An arginine on a helix, with an aspartate right beside it, is the landmark of this site on L-rhamnose mutarotase from Mannheimia succiniciproducens. Nearby loops and strands complete the surface, and the binder is an antibody Fv.

Target sequence: MIRKGFVMQVNPDCHAEYKKRHDEIFPELVEELKSHGAHHYSIFLDKQRNLLFGYVEIENEQRWNDVAKTAACRKWWAFMRDVMPSNPDNSPVSQELEQVFYLD

Starting design: VH: QVQLVQSGAEVKKPGASVKVSCKASGYTFTDHIINWVRQAPRQGLEWMGMIGQYGDVVRYAQKFKDRVTMTRDTSTSTVYMELSSLRSEDTAVYYCARDDHPKIPGDALAYWGQGTLVTVSS VL: DIVMTQTPLSLSVTPGQPASISCRSSESVEDIQGRSLLYWYLHKPGQPPQLLIYLASNRLSGVPDRFSGSGSGTDFTLKISRVEAEDVGVYYCMQSLLGRSTFGGGTKVEIK

The two are predicted to dock like this:
Amino acid sequence: MIRKGFVMQVNPDCHAEYKKRHDEIFPELVEELKSHGAHHYSIFLDKQRNLLFGYVEIENEQRWNDVAKTAACRKWWAFMRDVMPSNPDNSPVSQELEQVFYLD
Amino acid sequence: QVQLVQSGAEVKKPGASVKVSCKASGYTFTDHIINWVRQAPRQGLEWMGMIGQYGDVVRYAQKFKDRVTMTRDTSTSTVYMELSSLRSEDTAVYYCARDDHPKIPGDALAYWGQGTLVTVSS
Amino acid sequence: DIVMTQTPLSLSVTPGQPASISCRSSESVEDIQGRSLLYWYLHKPGQPPQLLIYLASNRLSGVPDRFSGSGSGTDFTLKISRVEAEDVGVYYCMQSLLGRSTFGGGTKVEIK
């Protein structure tokens, strides 16, 4: 398992909407994430700073990167564009984080 | 080609409401957000708020949050801005403006309507 | 809301001479990737505003190269290397961090 940490932003007035949309996440996206080897995927919100901290365990870097090519992910990103800062391909503006500790 | 065509000028009395329309064409309506900006005489540009692609996300400048409502109608490709409890200082030209995603990232105001003059006088 | 402060309030420029407009924000307008979400507009009477510069320094297609933007974080500058008659109008900076936009107060540019 490869452990990935990353940070994204959410628009300040969209905290509840971000959670609501993920509570109703597209079933086809869940299928793509699982079939591409993603596990233990969590996103945490810092409300004061409007930051989202993501954590996911992946089986393989290439399979993880291939999620971005799926129709389900592209549809999801387009749907989420108005609640968070996004790149031209609609992916969330993000920054990968360095792992500095792990306890099994 | 992208066009934003706004409704015509309006004259209102203090305390009334005004609803300005902005009809979009030349693009897929639900691919873009719409912002509203106004300019009072001898004043600068003032952002009023935005409405998201599907109308369920709206964001208002603090100054207007209690008096402004923004809506959109996908079936007519039209966005609306309604301002209530009008005062003389609400006399301004009101603009709708669209982003240029994905060519220009963020909420750049790349395409503008022609403007709608709203005059509030007793 | 982030306050944007422009200086000067007005410029009277001899044709062909340079002009420089400052824009300062009350907080950083950088996203988490370090991009400054700052834009410059020109507003001529009788027309809607027009976008000139996006992300602090990128000229929109069709904007003459005598216009240049610079700066990062909280301190930004628009320069016109040689002012022409068609450049007359009011210039505005605008930030749009996290989808909440605010404009500077404007800088009027006139030909002397």

Every structure and outcome here is a computational prediction, untested by experiment. Binder residues are marked HC for the heavy chain or LC for the light chain, and unmarked residues belong to the target. Numbering is sequential along each chain. Each mutant is made from, and compared with, the running best, initially the starting design.

Q: HC H32 grazes R81, the backbone of HC Q53 hydrogen-bonds to D82, and HC Y54 rests on F79. What does HC H32Y/Q53D/Y54F do?

A: The mutant is predicted to bind more weakly. Neither new ring keeps a steady contact, and HC D53 sits near the equally negative D82. Repulsion is plausible, though this mutant alone cannot separate the replacements.

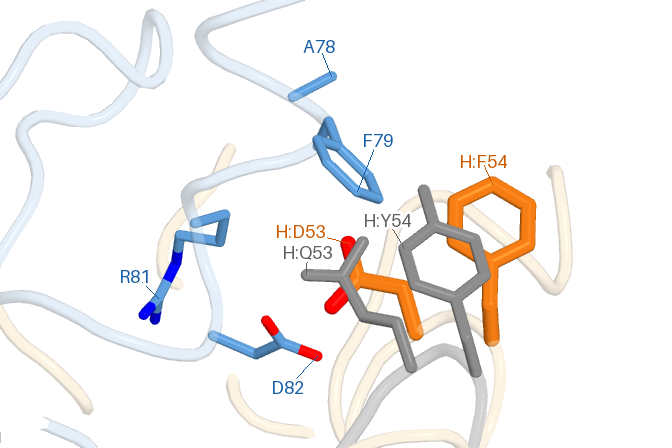
HC Q53D/Y54F near F79, R81 and D82, with old side chains gray, new ones orange and target residues blue. The close-ups each come from a single predicted structure, whose polar contacts are dashed; a bond that most other predictions lack is treated as absent in the text.

Q: HC H101, in CDR-H3, lies against R81 and P88 and hydrogen-bonds to N90 and the P88 backbone. HC Y54 meets F79. How does HC Y54H/H101D fare?

A: Predicted binding is about the same, so the starting design stays. HC D101 has no steady contact and HC H54 only brushes F79. New hydrogen bonds from HC Q53 to the A78 and F79 backbones may compensate.

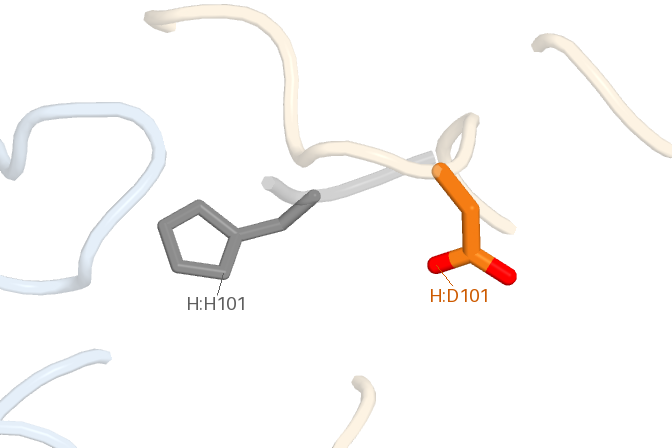
HC H101D, with the old binder overlaid on the new pose and no target residue near enough to draw.

Q: What about HC H32Y/Y54F, changing the rings by R81 and F79 while keeping HC Q53?

A: Predicted binding hardly moves, and both new rings touch the target lightly. This points to HC Q53D as the liability in the first mutant.

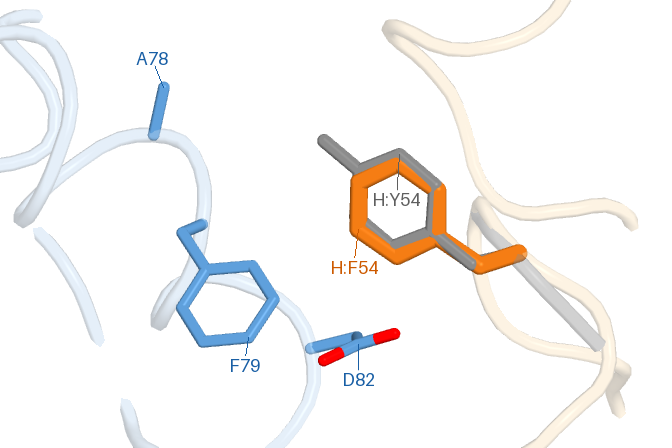
HC Y54F beside A78, F79 and D82.

Q: LC Q33 contacts V93 and hydrogen-bonds to the S94 backbone, while HC H101 engages R81, P88 and N90. What follows from HC H101L with LC Q33H?

A: Predicted binding is far weaker. The binder cannot be placed reliably, so its contacts explain nothing and neither replacement can be singled out.

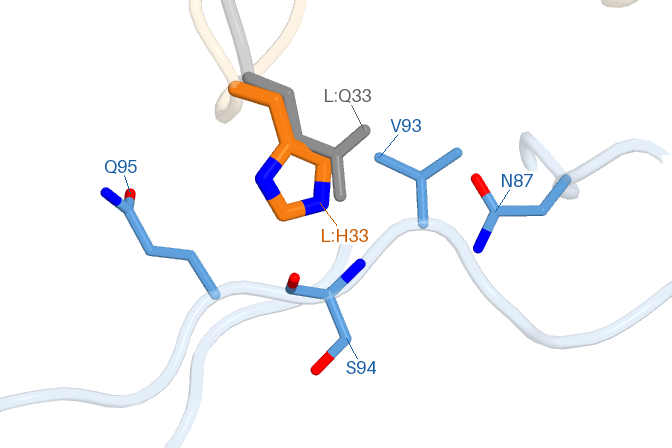
LC Q33H with N87, V93, S94 and Q95.

Q: LC L98, in CDR-L3, nestles against Q9, P12 and P85. What happens with LC L98Q?

A: The replacement is predicted to diminish binding. Of those partners, glutamine keeps only P12. A nonpolar leucine probably suits the proline rings better than an amide does.

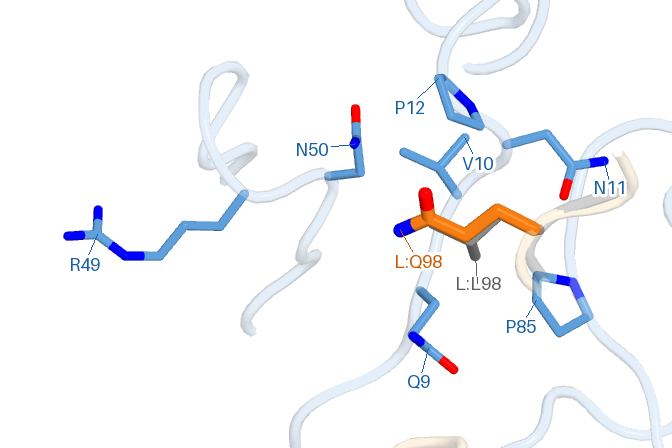
LC L98Q among Q9, P12, N50 and P85.

Q: HC Q53 bonds to D82 through its own backbone. Does HC Q53V matter?

A: This mutant is predicted to bind more weakly. The bond survives, but the one from the HC D31 backbone to R81 is lost. The short, branched valine may shift how the neighboring loops sit.

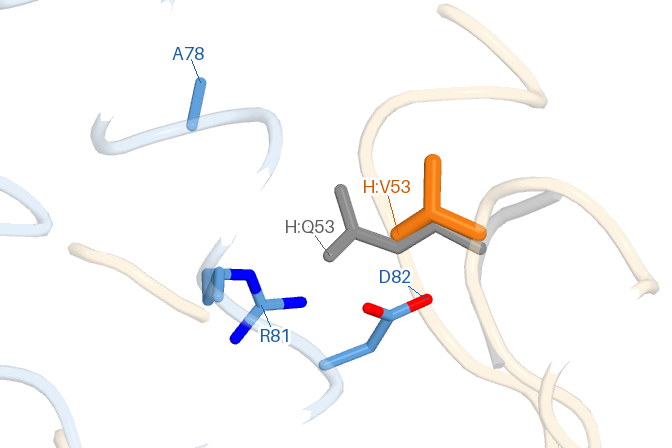
HC Q53V next to A78, R81 and D82.

Q: HC H32 skims R81, and LC Q33 meets V93 and the S94 backbone. What comes of HC H32Y with LC Q33V?

A: Predicted binding is weaker. Valine still touches V93, but its side chain cannot hydrogen-bond to S94, and HC Y32 has no steady contact. The missing bond may matter, although HC bonds to R81, D82 and P88 also disappear.

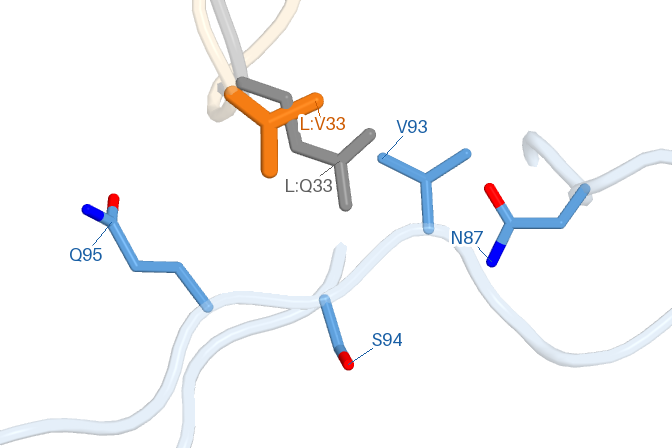
LC Q33V facing V93 and S94.

Q: LC R35 lightly touches N87 and V93, and HC H101 bonds to P88 and N90. How does HC H101M with LC R35S compare?

A: The pair is predicted to diminish binding. Methionine lies against R81, S86 and P88 without histidine's hydrogen bonds, and serine makes no lasting contact. Either loss could be responsible.

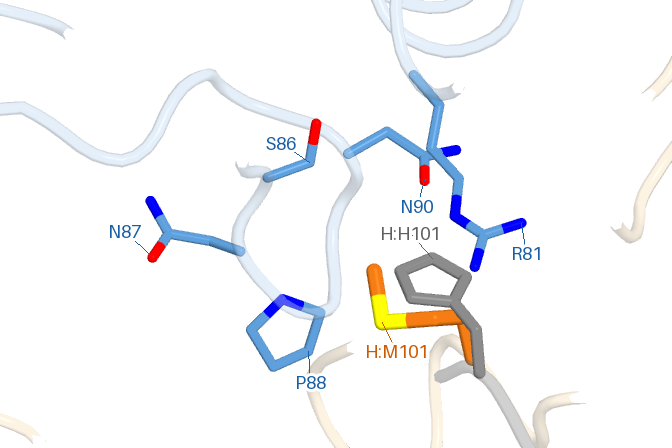
HC H101M amid R81, S86, P88 and N90.

Q: LC I32 fits against V7, M8, Q9, V93 and S94, while HC H101 and HC P102 both lean on P88. What is the effect of HC H101Q/P102I with LC I32Y?

A: The mutant is predicted to bind far more weakly, and no dependable pose emerges. Tyrosine might crowd the isoleucine's niche, but that is a guess.

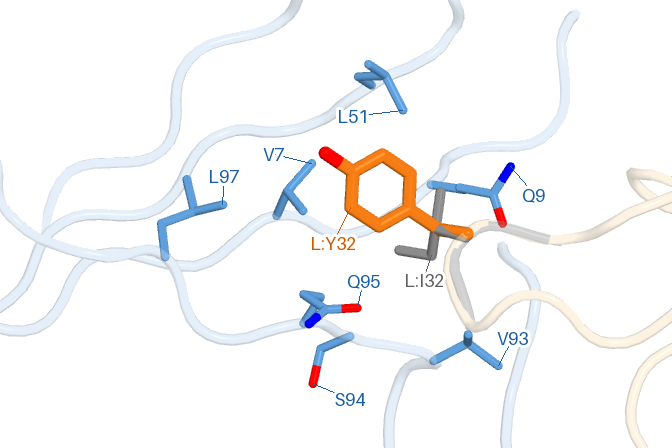
LC I32Y with V7, Q9, V93 and S94.

Q: LC R35 only brushes N87 and V93. What does LC R35K do?

A: It is predicted to boost binding, and this mutant becomes the running best. Lysine keeps the positive charge and the same faint contacts, which leave the gain unexplained.

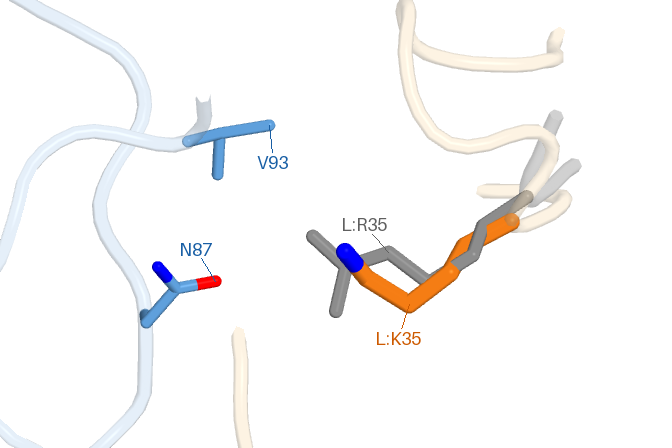
LC R35K near N87 and V93.

Q: HC G52 grazes D82, HC R59 contacts N11 and forms a salt bridge with D13, and LC L98 meets Q9, P12 and P85. What about HC G52R/R59H with LC L98Q?

A: Predicted binding is essentially unchanged, and nothing is kept. The D13 bridge goes, while HC R52 bonds to the R81 and D82 backbones and LC Q98 to that of V10. Gains and losses may cancel.

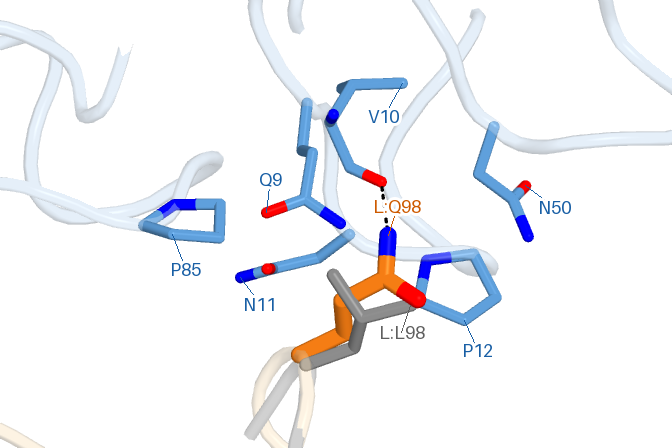
LC L98Q beside Q9, V10, P12 and P85.

Q: In the running best, HC Q53 lies against D82 and hydrogen-bonds with it through both side chain and backbone. How does HC Q53Y fare?

A: Predicted binding is weaker. Tyrosine contacts R81 and D82 and bonds to R81, but gives up the bonds to D82, apparently a poor trade.

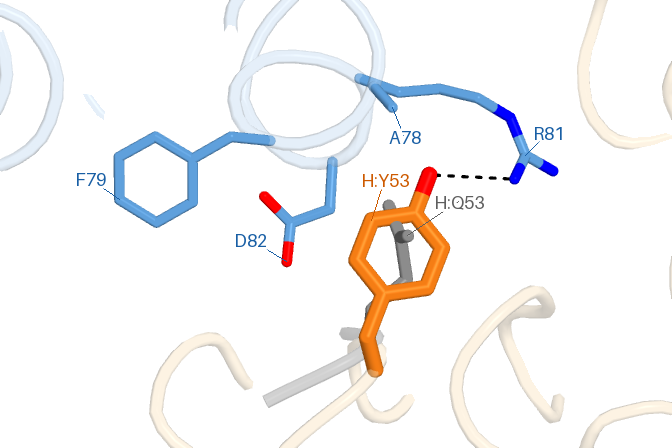
HC Q53Y alongside A78, R81 and D82.

Q: With HC Q53 on D82 and LC K35 skimming N87 and V93, what results from HC Q53K plus LC K35R?

A: There is little change in predicted binding, and the running best stands. HC K53 stays on D82 and bonds to the A78 backbone, while LC R35 has no steady contact. A benefit from the lysine may offset undoing the earlier LC replacement.

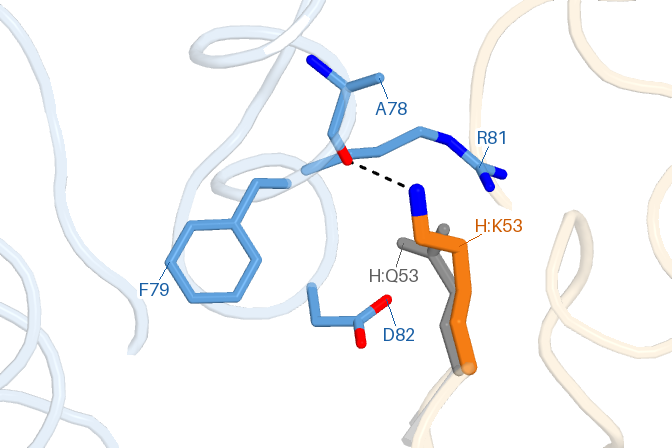
HC Q53K by A78, F79, R81 and D82.

Q: HC V57, in CDR-H2, sits against C14 in the running best. What happens with HC V57W?

A: This single replacement is predicted to diminish binding greatly, leaving no trustworthy pose. Tryptophan is probably too bulky for the space valine occupies.

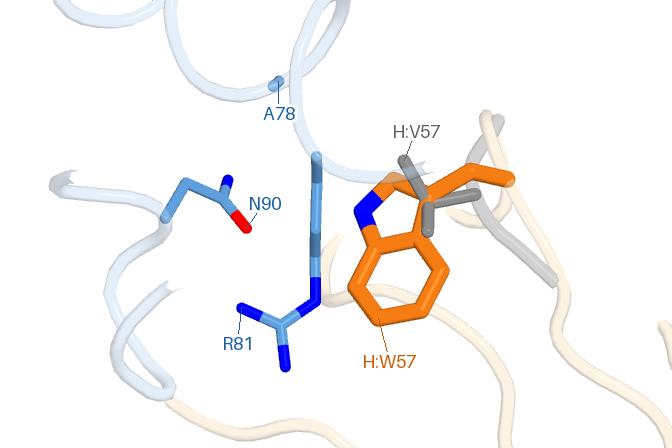
HC V57W with A78, R81 and N90, the old binder overlaid on the new pose.

Q: HC H101 engages R81, P88 and N90, HC P102 rests on P88, and LC L98 meets Q9, P12 and P85. What of HC H101N/P102T with LC L98Q?

A: The mutant is predicted to bind more weakly. Asparagine retains R81 and N90 but loses P88, threonine only grazes P88, and glutamine keeps just P12. LC L98Q, unfavorable alone, could account for much of this.

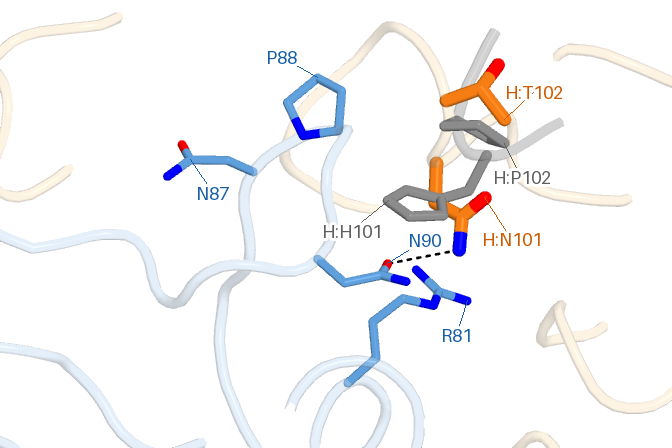
HC H101N/P102T near R81, P88 and N90.

Q: HC H32 brushes R81, HC D99 forms a salt bridge with it, and LC D31 skims Q9 and V93. How does HC H32D/D99E with LC D31H compare?

A: Predicted binding is slightly weaker. Both new acids pair with R81 and LC H31 settles on V93, but HC H101 and HC P102 no longer rest on P88. That loss may outweigh the added charge pairing.

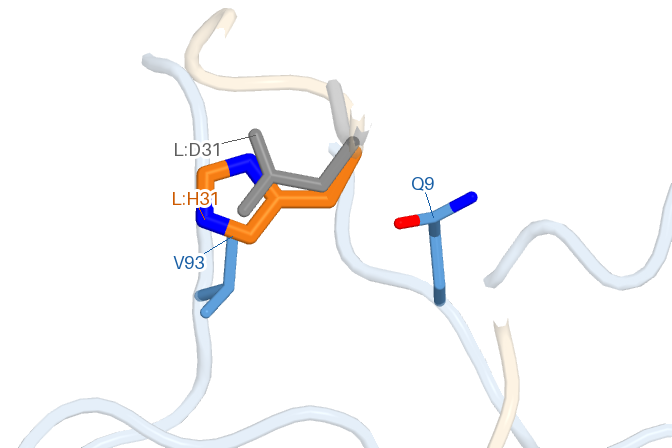
LC D31H beside Q9 and V93.

Q: HC Q53 bonds with D82, and HC P102 leans on P88. What does HC Q53R/P102K do?

A: The mutant is predicted to bind more tightly and becomes the running best. HC R53 lies along A78 and D82, bonding to the A78 backbone and keeping its own backbone bond to D82. HC K102 only grazes P88, while HC H101 gains S86 and a bond to the N87 backbone. A long, positive side chain plausibly suits the helix near D82, though either replacement could contribute.

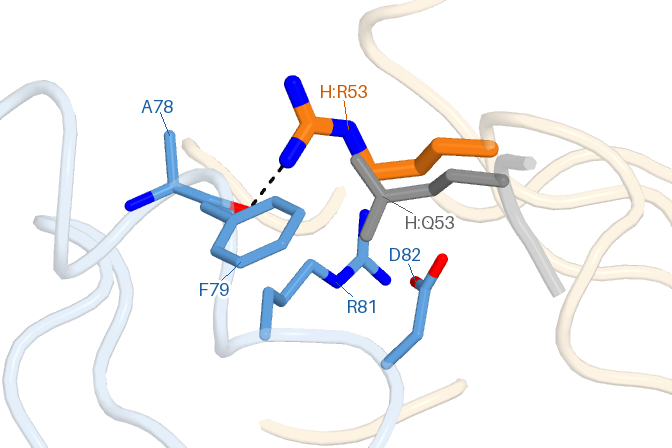
HC Q53R with A78, R81 and D82.

Q: HC Y54 now brushes D82, HC A110 has no steady contact, and LC K35 skims N87 and V93. What follows from HC Y54F/A110G with LC K35R?

A: Predicted binding holds level, and the replacements are not kept. Their contacts stay faint or absent, which may be why, although HC R53 gains a salt bridge with D82.

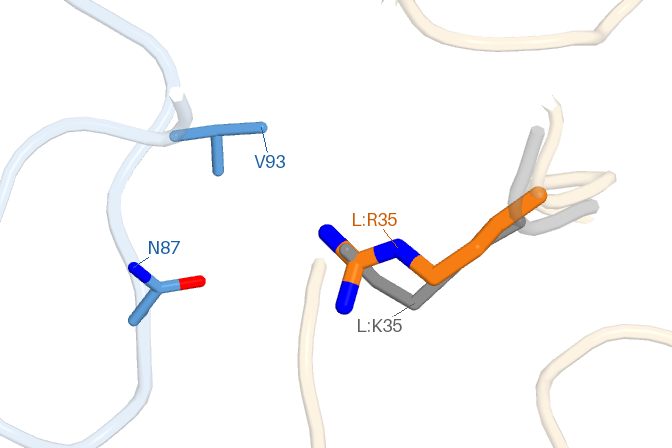
LC K35R next to N87 and V93.

Q: HC I33 lightly touches R81 and D82, while HC K103 and LC L97 have no steady target contact. What about HC I33R/K103E with LC L97F?

A: Predicted binding is slightly stronger, making this the running best. HC R33 forms a salt bridge with D82 and bonds to the R81 backbone, though it also nears R81's positive charge. HC E103 has no steady contact and LC F97 grazes Q9. The arginine's contacts offer a possible reason, but no mutant isolates it.

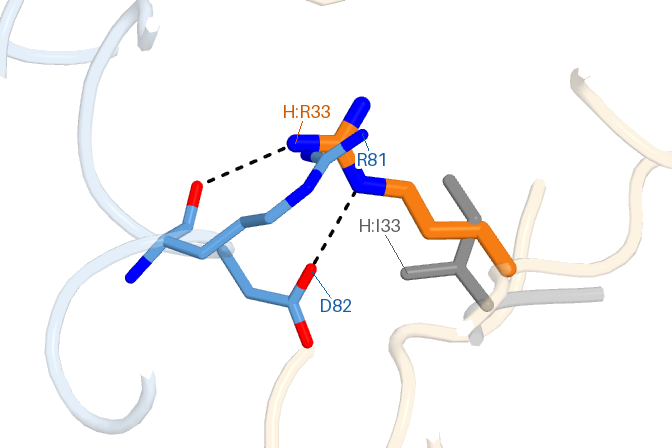
HC I33R facing R81 and D82.

The overall best carries HC I33R/Q53R/P102K/K103E and LC R35K/L97F. It is predicted to bind far more tightly than the starting design, with a confidently modelled interface.

Final design: VH: QVQLVQSGAEVKKPGASVKVSCKASGYTFTDHRINWVRQAPRQGLEWMGMIGRYGDVVRYAQKFKDRVTMTRDTSTSTVYMELSSLRSEDTAVYYCARDDHKEIPGDALAYWGQGTLVTVSS VL: DIVMTQTPLSLSVTPGQPASISCRSSESVEDIQGKSLLYWYLHKPGQPPQLLIYLASNRLSGVPDRFSGSGSGTDFTLKISRVEAEDVGVYYCMQSFLGRSTFGGGTKVEIK

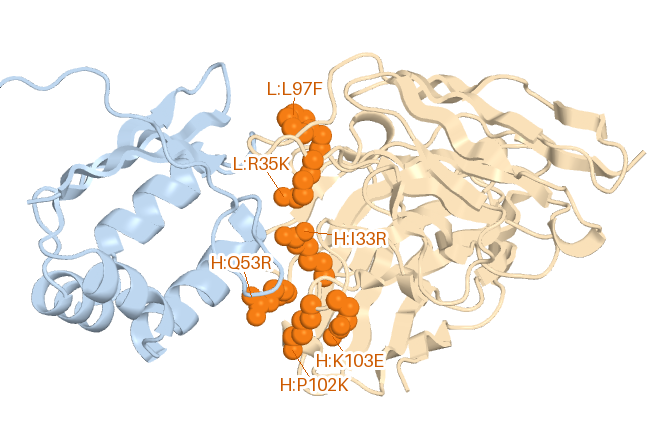
The whole final complex, with the target pale blue, the binder pale orange and side chains that differ from the start as orange spheres.

Around R81 and D82, the predictions favor long, positive hydrogen-bond donors that reach the helix backbone. Arginines at HC 33 and HC 53 fill that role, though each arrives alongside other replacements. Nearby, the design retains an acid at HC 56 for R21, a small valine at HC 57 and an arginine at HC 59 for D13. Histidine at HC 101 offers both a ring and hydrogen bonding to the loop around P88, and no mutant replacing it comes out ahead.

On the light chain, the predictions favor keeping aliphatic side chains at LC 32, against V7 and V93, and at LC 98, against P12 and P85. They also favor glutamine at LC 33 for the S94 backbone and, at least in the starting context, lysine at LC 35. They argue against aspartate, valine or tyrosine at HC 53, a bulky tryptophan at HC 57 and a polar glutamine at LC 98.